# Editing a nanobody against Ribonuclease VapC

An arginine sits on a loop of Ribonuclease VapC, just past a helix lined with acidic side chains. Nearby lies a hydrophobic patch of leucines and phenylalanines. This mixed surface is the site our nanobody addresses.

The target sequence: MTVIVDAAPLVALGDARDPQHDAILGILEAEAGRLVVPAPVTAEVDHLLRRHGGPQAARRFLEDLVEARFDVPTLSRDEYEMALATHNKYADLDLGLADLSVVVLAYRYRTRRLLTFDDRHFRTVEPLQGGTFSLFPADA

The starting nanobody: EVQLVESGGGLVQAGGSLRLSCAASGSIFSGNAMGWYRQAPGKQRVVVASINHRGTTNYSNSVKGRFTISRDNAKNTVYLQMNSLKPEDTAVYYCWLRPLLLPPYWGQGTQVTVSS

Computed backbone of the complex, before any changes:
């Protein structure tokens, strides 16, 4: 199964002391499949891993990127148009590019499965293909 | 916690072949990278080969064309087929498993000795 991955769960996965670490690991064990990290999200992951785990944690993330341990797609021009339309539809939420890339790539990969702690945004925002997102680890 | 158990080491004549195996158990998720390092007496541990969960492989220059790494994801097992063995391949071979974003786990090592 394909899961679109937000920054905070990856940061939790990279720190064995994080209270959510085991929950994220359990989801990955159960959901055996493709992990998709939007390219806009990778900068946030790098920043947060460095801040919380120091340069070694950030370096391990770079090593994982080099080894293609994640799919790290960018958005096409048409997908930036979809992101802008989504931003405008939910103007009161003021969704940032990272959140918008999660929504748009969920549509590209035909998945409603997100790895995220952001219930506030993703319980409100509808998948572009309709229905509701499944938010892991919360919905597990 | 992950446990790694190597097998397949031993003594072999130069030009011969060996196949190493490493089985992973414990809390395993499919995105792990696996591979082999080796350590000759008095030297530092050096990379031999790696394979990611998609089957992408990397080899050190000293083993390219002679060694082949493969994995069986269903068994969480990585293999190293070592052909055309040379005395300089003599080392302890360590299996490793690298979880996403975390430091690697190491096996106990298996001795490979290539006599001339």
């Amino acid at each position: 199964m394909t899961v679109i991955v937000d920054a905070a769960p990856l940061v939790a996965l990279g720190d064995a002391r994080d209270p959510q670490h085991d929950a994220i690991l359990g989801i990955l064990e159960a959901e055996a499949g493709r992990l998709v990290v939007p390219a806009p999200v990778t900068a946030e992951v790098d920043h947060l891993l460095r801040r919380h785990g120091g340069p070694q944690a950030a370096r391990r993330f770079l090593e994982d990127l080099v080894e293609a341990r994640f799919d790290v797609p960018t958005l096409s021009r048409d997908e930036y148009e979809m992101a802008l339309a989504t931003h405008n539809k939910y103007a009161d939420l003021d969704l940032g590019l990272a959140d918008l890339s999660v929504v748009v790539l969920a549509y590209r990969y035909r998945t409603r499965r997100l790895l995220t702690f952001d219930d506030r945004h993703f319980r409100t925002v509808e998948p572009l293909q309709g229905g509701t997102f499944s938010l892991f680890p919360a919905d597990a | 916690e992950v446990q790694l158990v190597e097998s397949g080491g031993g003594l072999v004549q130069a030009g011969g072949s060996l196949r190493l195996s490493c089985a992973a158990s414990g809390s395993i998720f499919s995105g792990n990278a696996m591979g082999w390092y080796r350590q000759a007496p008095g030297k530092q541990r050096v990379v031999v080969a790696s394979i990611n969960h998609r089957g992408t492989t990397n080899y050190s220059n000293s083993v390219k064309g002679r060694f082949t790494i493969s994995r069986d994801n269903a068994k969480n097992t990585v293999y190293l087929q070592m052909n055309s063995l040379k005395p300089e391949d003599t080392a302890v071979y360590y299996c490793w498993l690298r979880p996403l974003l975390l430091p690697p786990y190491w096996g106990q090592g298996t001795q490979v000795t290539v006599s001339s």

Both chains are numbered sequentially, with no antibody numbering scheme. Every structure and binding outcome here is a prediction, with no measured affinity behind it.

The arginine is target R69, and all three CDRs initially reach it. In CDR3, binder R98 also forms salt bridges with target D64 and E67, while binder L100 and L101 cover the hydrophobic patch. Each variant is built on the baseline, the best design so far, and compared with it.

## F29L

Binder F29, in CDR1, rests against target L28 and E29. With F29L engineered in, the target is predicted to find the nanobody an unchanged partner, so the baseline stays. The leucine meets target L25 and E29, suggesting that the aromatic ring is dispensable.

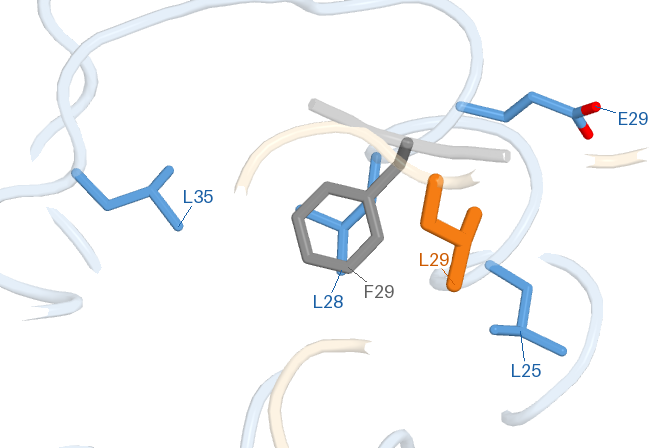
F29L near target L25, L28 and E29, with the old side chain gray, the new one orange and target residues blue. The close-ups each come from a single predicted structure, whose polar contacts are dashed; the description keeps to bonds found in a majority of the models.

## S30R

Next door, binder S30 only grazes target A32. Binding-wise, the S30R variant is predicted to be about the same, and it is set aside. The arginine lies more fully against A32 but finds no salt bridge, which may explain the lack of gain.

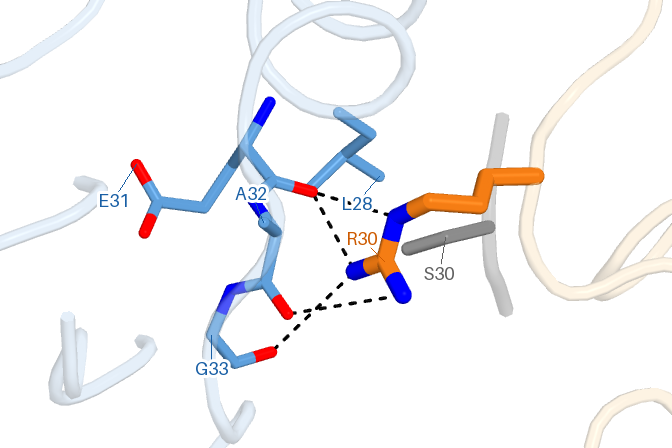
S30R beside target E31, A32 and G33.

## F29I

This edit gives binder F29, still against target L28 and E29, a branched aliphatic replacement. Computationally, F29I binds comparably to the baseline and is not kept. The isoleucine contacts target L25 and L28, and, like leucine, seems to trade one modest hydrophobic contact for another.

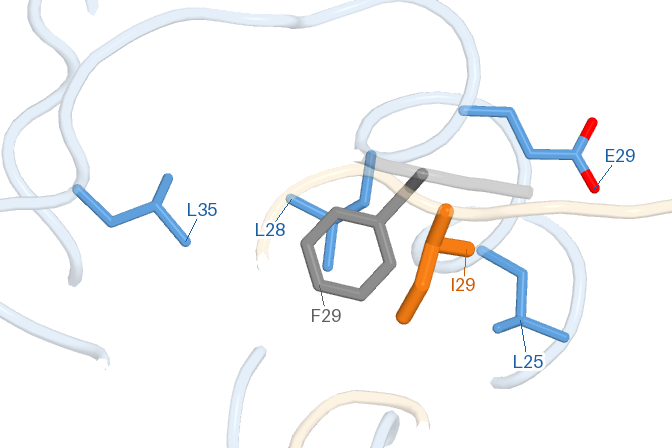
F29I with target L25, L28 and E29.

## G31N

Binder G31 has only its backbone to offer, and hydrogen-bonds through it to target R69. When you put G31N into the binder, predicted affinity rises, making this the new baseline.

The asparagine keeps that bond and adds hydrogen bonds to R69's backbone and side chain. Binder S30 now bonds to target E29, and binder N52 to the backbone of target A68. A small amide that both donates and accepts hydrogen bonds probably suits this exposed loop.

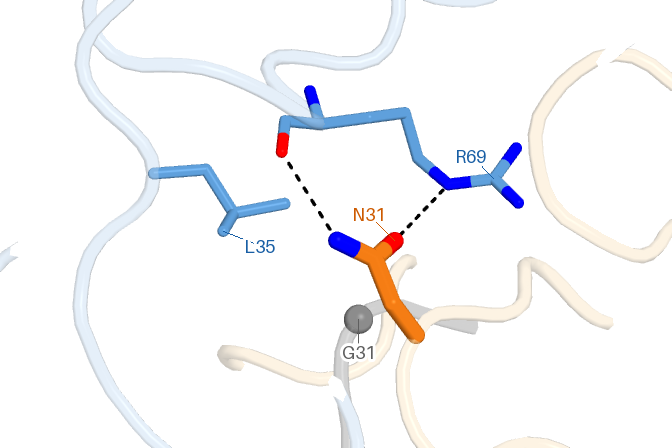
G31N with target L35 and R69.

## L101R

Binder L101 nestles among target L10, L13, G14 and F61, with its backbone bonded to target R60 and D64. Changing it to arginine brings a steep decline in predicted binding, and the edit is dropped. The model cannot place this variant reliably, so there are no new contacts to read. A charge probably fits poorly in such a hydrophobic pocket.

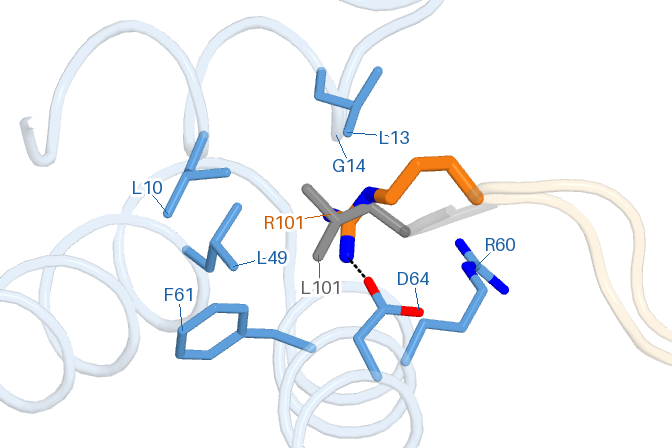
L101R among target L10, L13, G14 and F61.

## F29K

In the current baseline, binder F29 touches target L25, L28 and E29. With F29K, the target is expected to find a tighter partner, and the lysine is carried forward. It lies along L25 and E29 without a salt bridge. The contacts alone don't explain the gain, though a flexible, positive side chain may suit a spot that is partly greasy and partly acidic.

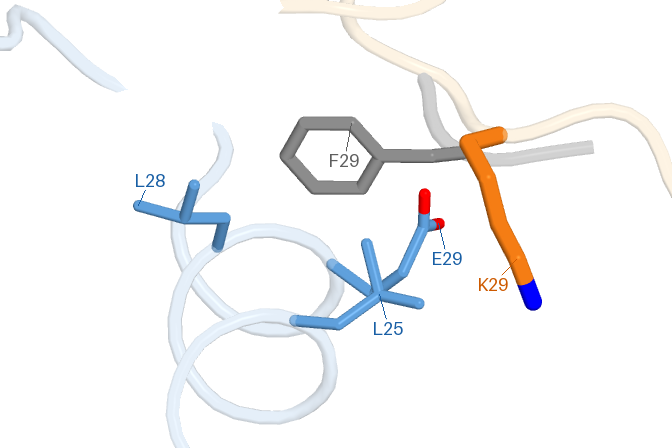
F29K against target L25, L28 and E29.

## S30R, H53D and L100I

Binder S30 bonds through its backbone to target E29, binder H53 now has no lasting contact, and binder L100 touches target L13, D64, R69 and F70. Predicted binding improves with the three edits together, and all join the baseline.

R30 keeps the backbone bond, adds a bond to E29's backbone and leans on target E29 and A32. D53 stays clear of the target, while I100 narrows its contacts to R69 and F70. Binder A33 also settles against R69. No single edit can take the credit, particularly as S30R alone was neutral earlier.

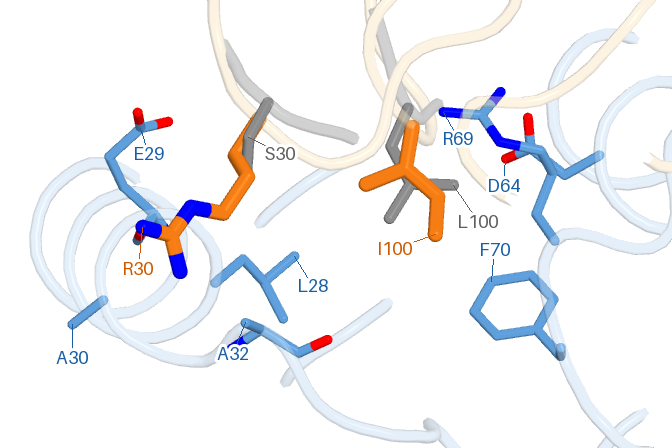
L100I and S30R with target E29, A32, R69 and F70.

## P104R

Binder P104, in CDR3, makes no consistent contact with the target. The P104R variant is computed to bind favorably compared with the baseline, and replaces it. The arginine forms salt bridges with target E63 and E67. Those glutamates sit about a helical turn apart, so the likely benefit is a long, positive side chain reaching both from a previously idle position.

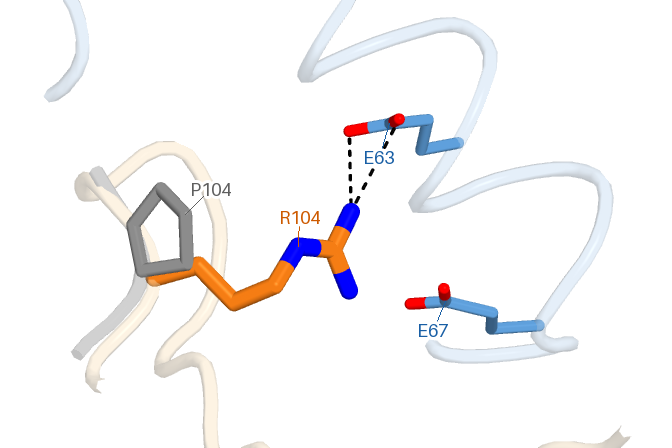
P104R with target E63 and E67.

## K29F, N31G and N52T

This variant restores the starting residues at binder positions 29 and 31 and puts threonine at 52. Beforehand, K29 touches target L25 and E29, N31 now bonds to the backbone of target L28, and N52 bonds to the backbone of target E67 and A68. With these edits, predicted affinity falls sharply, and none is kept.

F29 regains L28 and G31 bonds to target R69, but T52 merely brushes the target. Binder R54 and T56 lose their hold on A68. Undoing earlier gains and weakening CDR2 may both contribute.

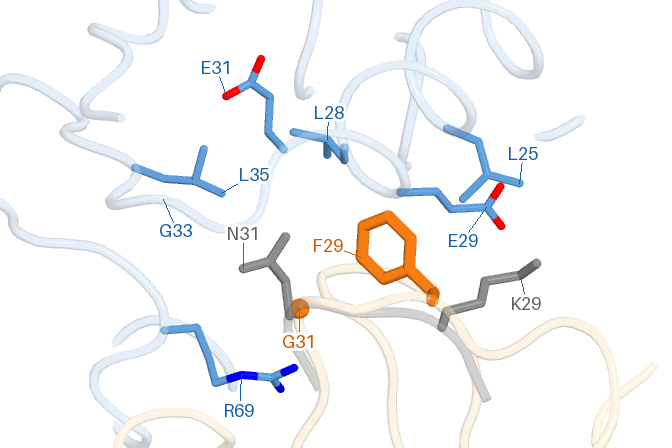
K29F and N31G near target L25, L28, E29 and R69.

## K29W

Binder K29, lying along target L25 and E29, becomes tryptophan. The predicted outcome is a decline in binding, so lysine stays. The tryptophan touches the same residues and even hydrogen-bonds to E29, but binder R30 loses its backbone bond there. The bulky ring may nudge the loop, and it also removes a positive charge.

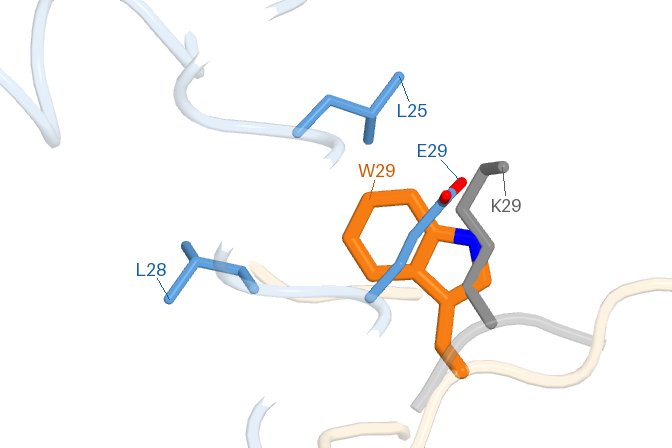
K29W beside target L25, L28 and E29.

## R30L, L102R and P103V

Binder R30 bonds to target E29, binder L102 skims target L13, H21, L25 and R60, and binder P103 rests on R60. With all three replaced, the target is predicted to find a looser partner, and the baseline stands.

L30 makes a backbone-to-backbone bond with E29, R102 remains peripheral, and V103 still meets R60. Elsewhere, binder K29 leaves L25 and binder R98 loses a salt bridge to target E63. The cost can't be assigned to any one edit.

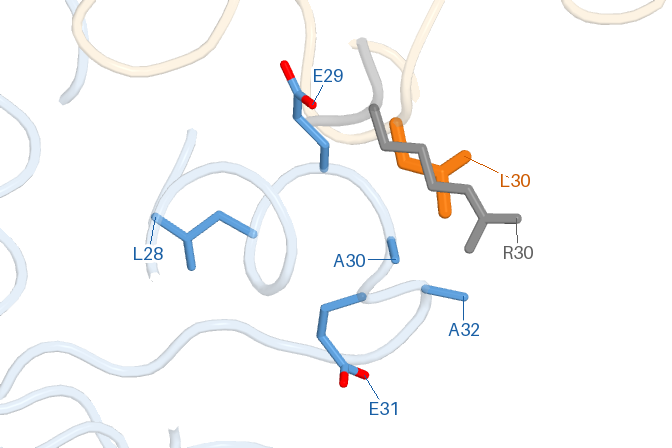
R30L with target E29, A30 and A32.

## N58I

Binder N58, in CDR2, makes only glancing contact with target V66. For binding, N58I is modelled as impaired and is discarded. The isoleucine actually makes fuller contact, with target V66 and E67, so the contacts don't account for the loss.

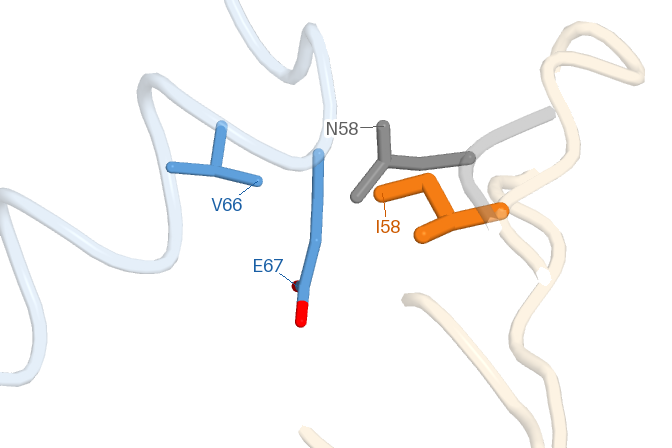
N58I next to target V66 and E67.

## P99Q

Binder P99 sits at the fringe of target R69. Computationally, P99Q binds much like the baseline, which is retained. The glutamine only brushes target E29 and R69. CDR1 contacts shuffle and binder R98 loses target E63, with no apparent net effect.

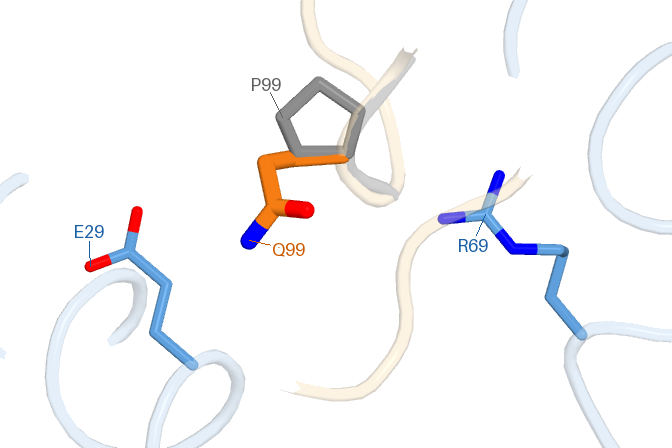
P99Q near target E29 and R69.

## A33Y

Binder A33 tucks its methyl group against target R69. Put in A33Y and predicted affinity drops steeply, so alanine stays. The tyrosine reaches target E67 as well as R69, but binder R30, N31 and N52 lose hydrogen bonds to target E29, L28 and E67, respectively. The ring probably takes up room those loops need to sit close.

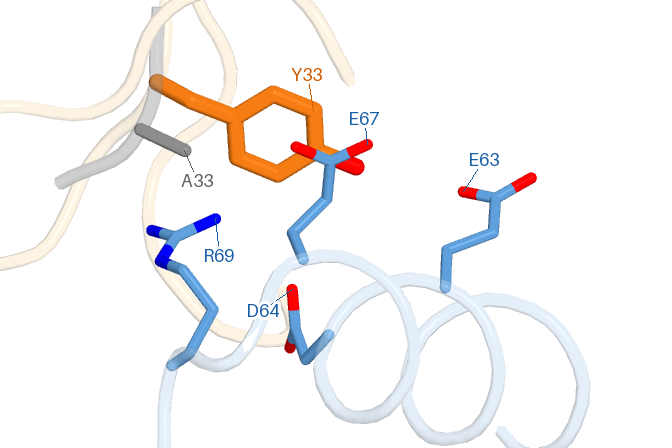
A33Y with target E63, D64, E67 and R69.

## N52E

Binder N52 hydrogen-bonds to the backbone of target E67 and A68. The change to glutamate gives a large decline in predicted binding and is not adopted.

E52 forms a salt bridge with target R69, but the backbone bonds vanish, as does binder R54's bond to A68. Glutamate cannot donate hydrogen bonds as asparagine does, and the new ion pair apparently fails to compensate.

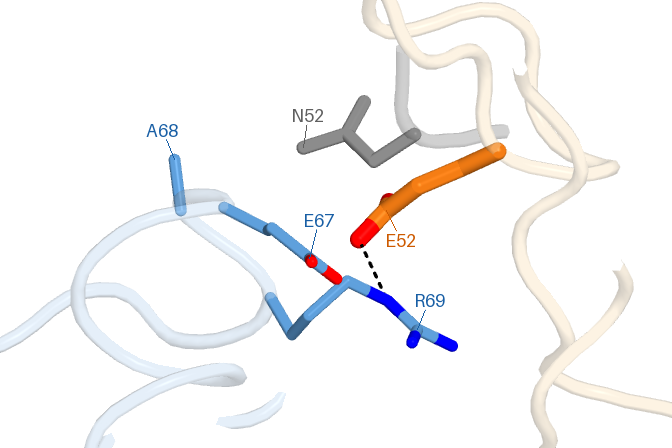
N52E with target E67, A68 and R69.

## K29R, L101D and P103I

Binder K29 touches target L25 and E29, binder L101 occupies the pocket of target L10, L13 and F61, and binder P103 meets target R60. With these edits, the target is expected to find a far looser partner, so none goes forward.

R29 gains a salt bridge to E29, but D101 retains only L13 and loses the backbone bonds to target R60 and D64. I103 drifts out of contact. Given L101R, a charge in the pocket is the leading suspect, though this variant doesn't isolate it.

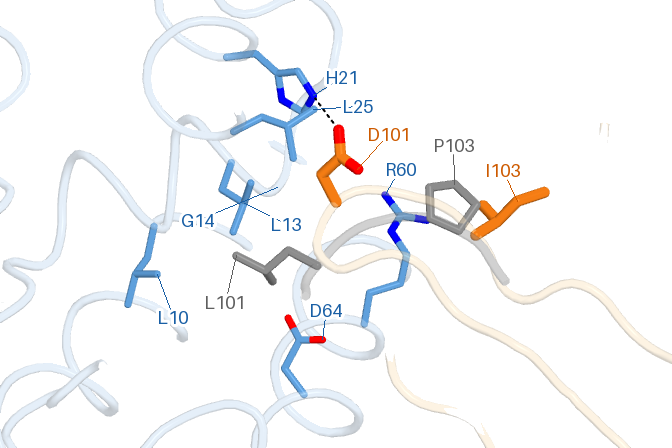
L101D and P103I near target L10, L13, R60 and D64.

## W96F

Binder W96, at the base of CDR3, lightly touches target E67. Predicted binding is impaired in the W96F variant, and tryptophan is retained. The phenylalanine makes no stable contact. So faint a lost contact explains little, and the larger ring may instead help support CDR3.

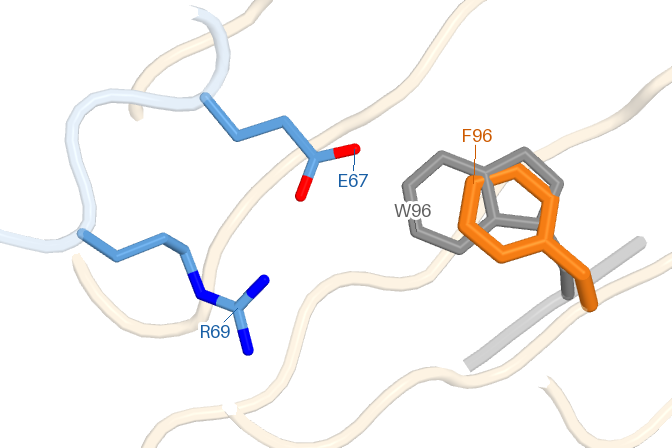
W96F near target E67 and R69.

## K29Y

Here tyrosine replaces binder K29 against target L25 and E29. The variant is computed to bind less favorably than the baseline and is left behind. Tyrosine keeps both contacts, but binder R30 loses its backbone bond to E29. As with tryptophan, added bulk or lost charge could be responsible.

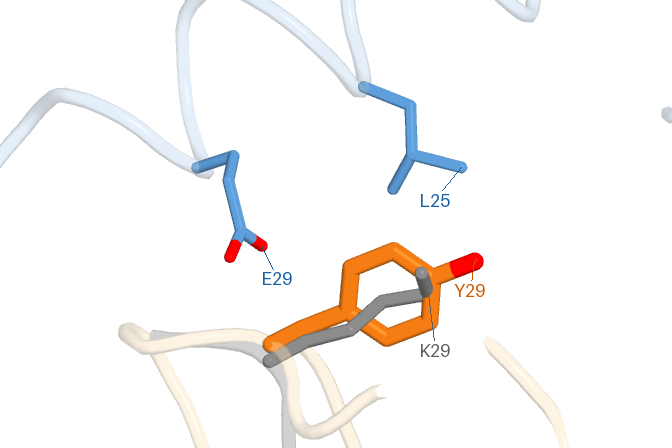
K29Y against target L25 and E29.

## What this target wants

The best design carries F29K, S30R, G31N, H53D, L100I and P104R. It is predicted to bind far better than the starting nanobody, with a confidently modelled interface.

Its sequence: EVQLVESGGGLVQAGGSLRLSCAASGSIKRNNAMGWYRQAPGKQRVVVASINDRGTTNYSNSVKGRFTISRDNAKNTVYLQMNSLKPEDTAVYYCWLRPILLPRYWGQGTQVTVSS

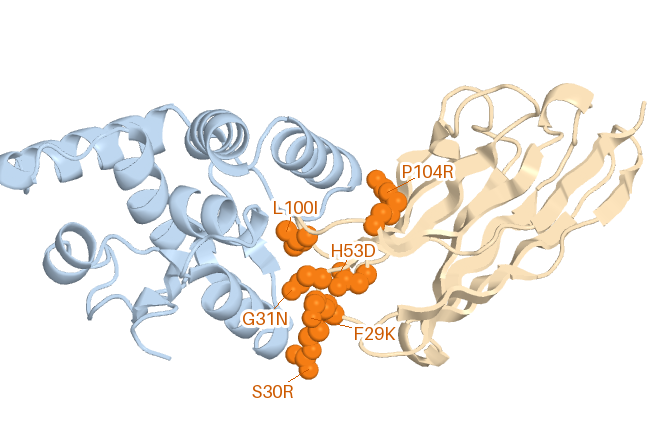
The final complex, with the target pale blue, the binder pale orange and side chains that differ from the start shown as orange spheres.

The predictions favor a hydrophobic anchor with positive charge alongside. Binder L101 fills the pocket at target L10, L13 and F61, and binder I100 covers target R69 and F70. Binder R98 and R104 pair with the acidic stretch of target E63, D64 and E67.

In CDR1 and CDR2, the predictions favor asparagines at binder positions 31 and 52, where they can bond to the target's backbone, and a small residue at 33. Lysine is preferred at 29, with R30 beside it holding target E29. Binder W96 and N58 are worth keeping despite their faint contacts.

The things to avoid are charge at binder position 101, aromatic rings at 29 or 33, and trading N52's backbone bonds for a salt bridge. In these models, an added contact often fails to pay when it disturbs the hydrogen bonds around it.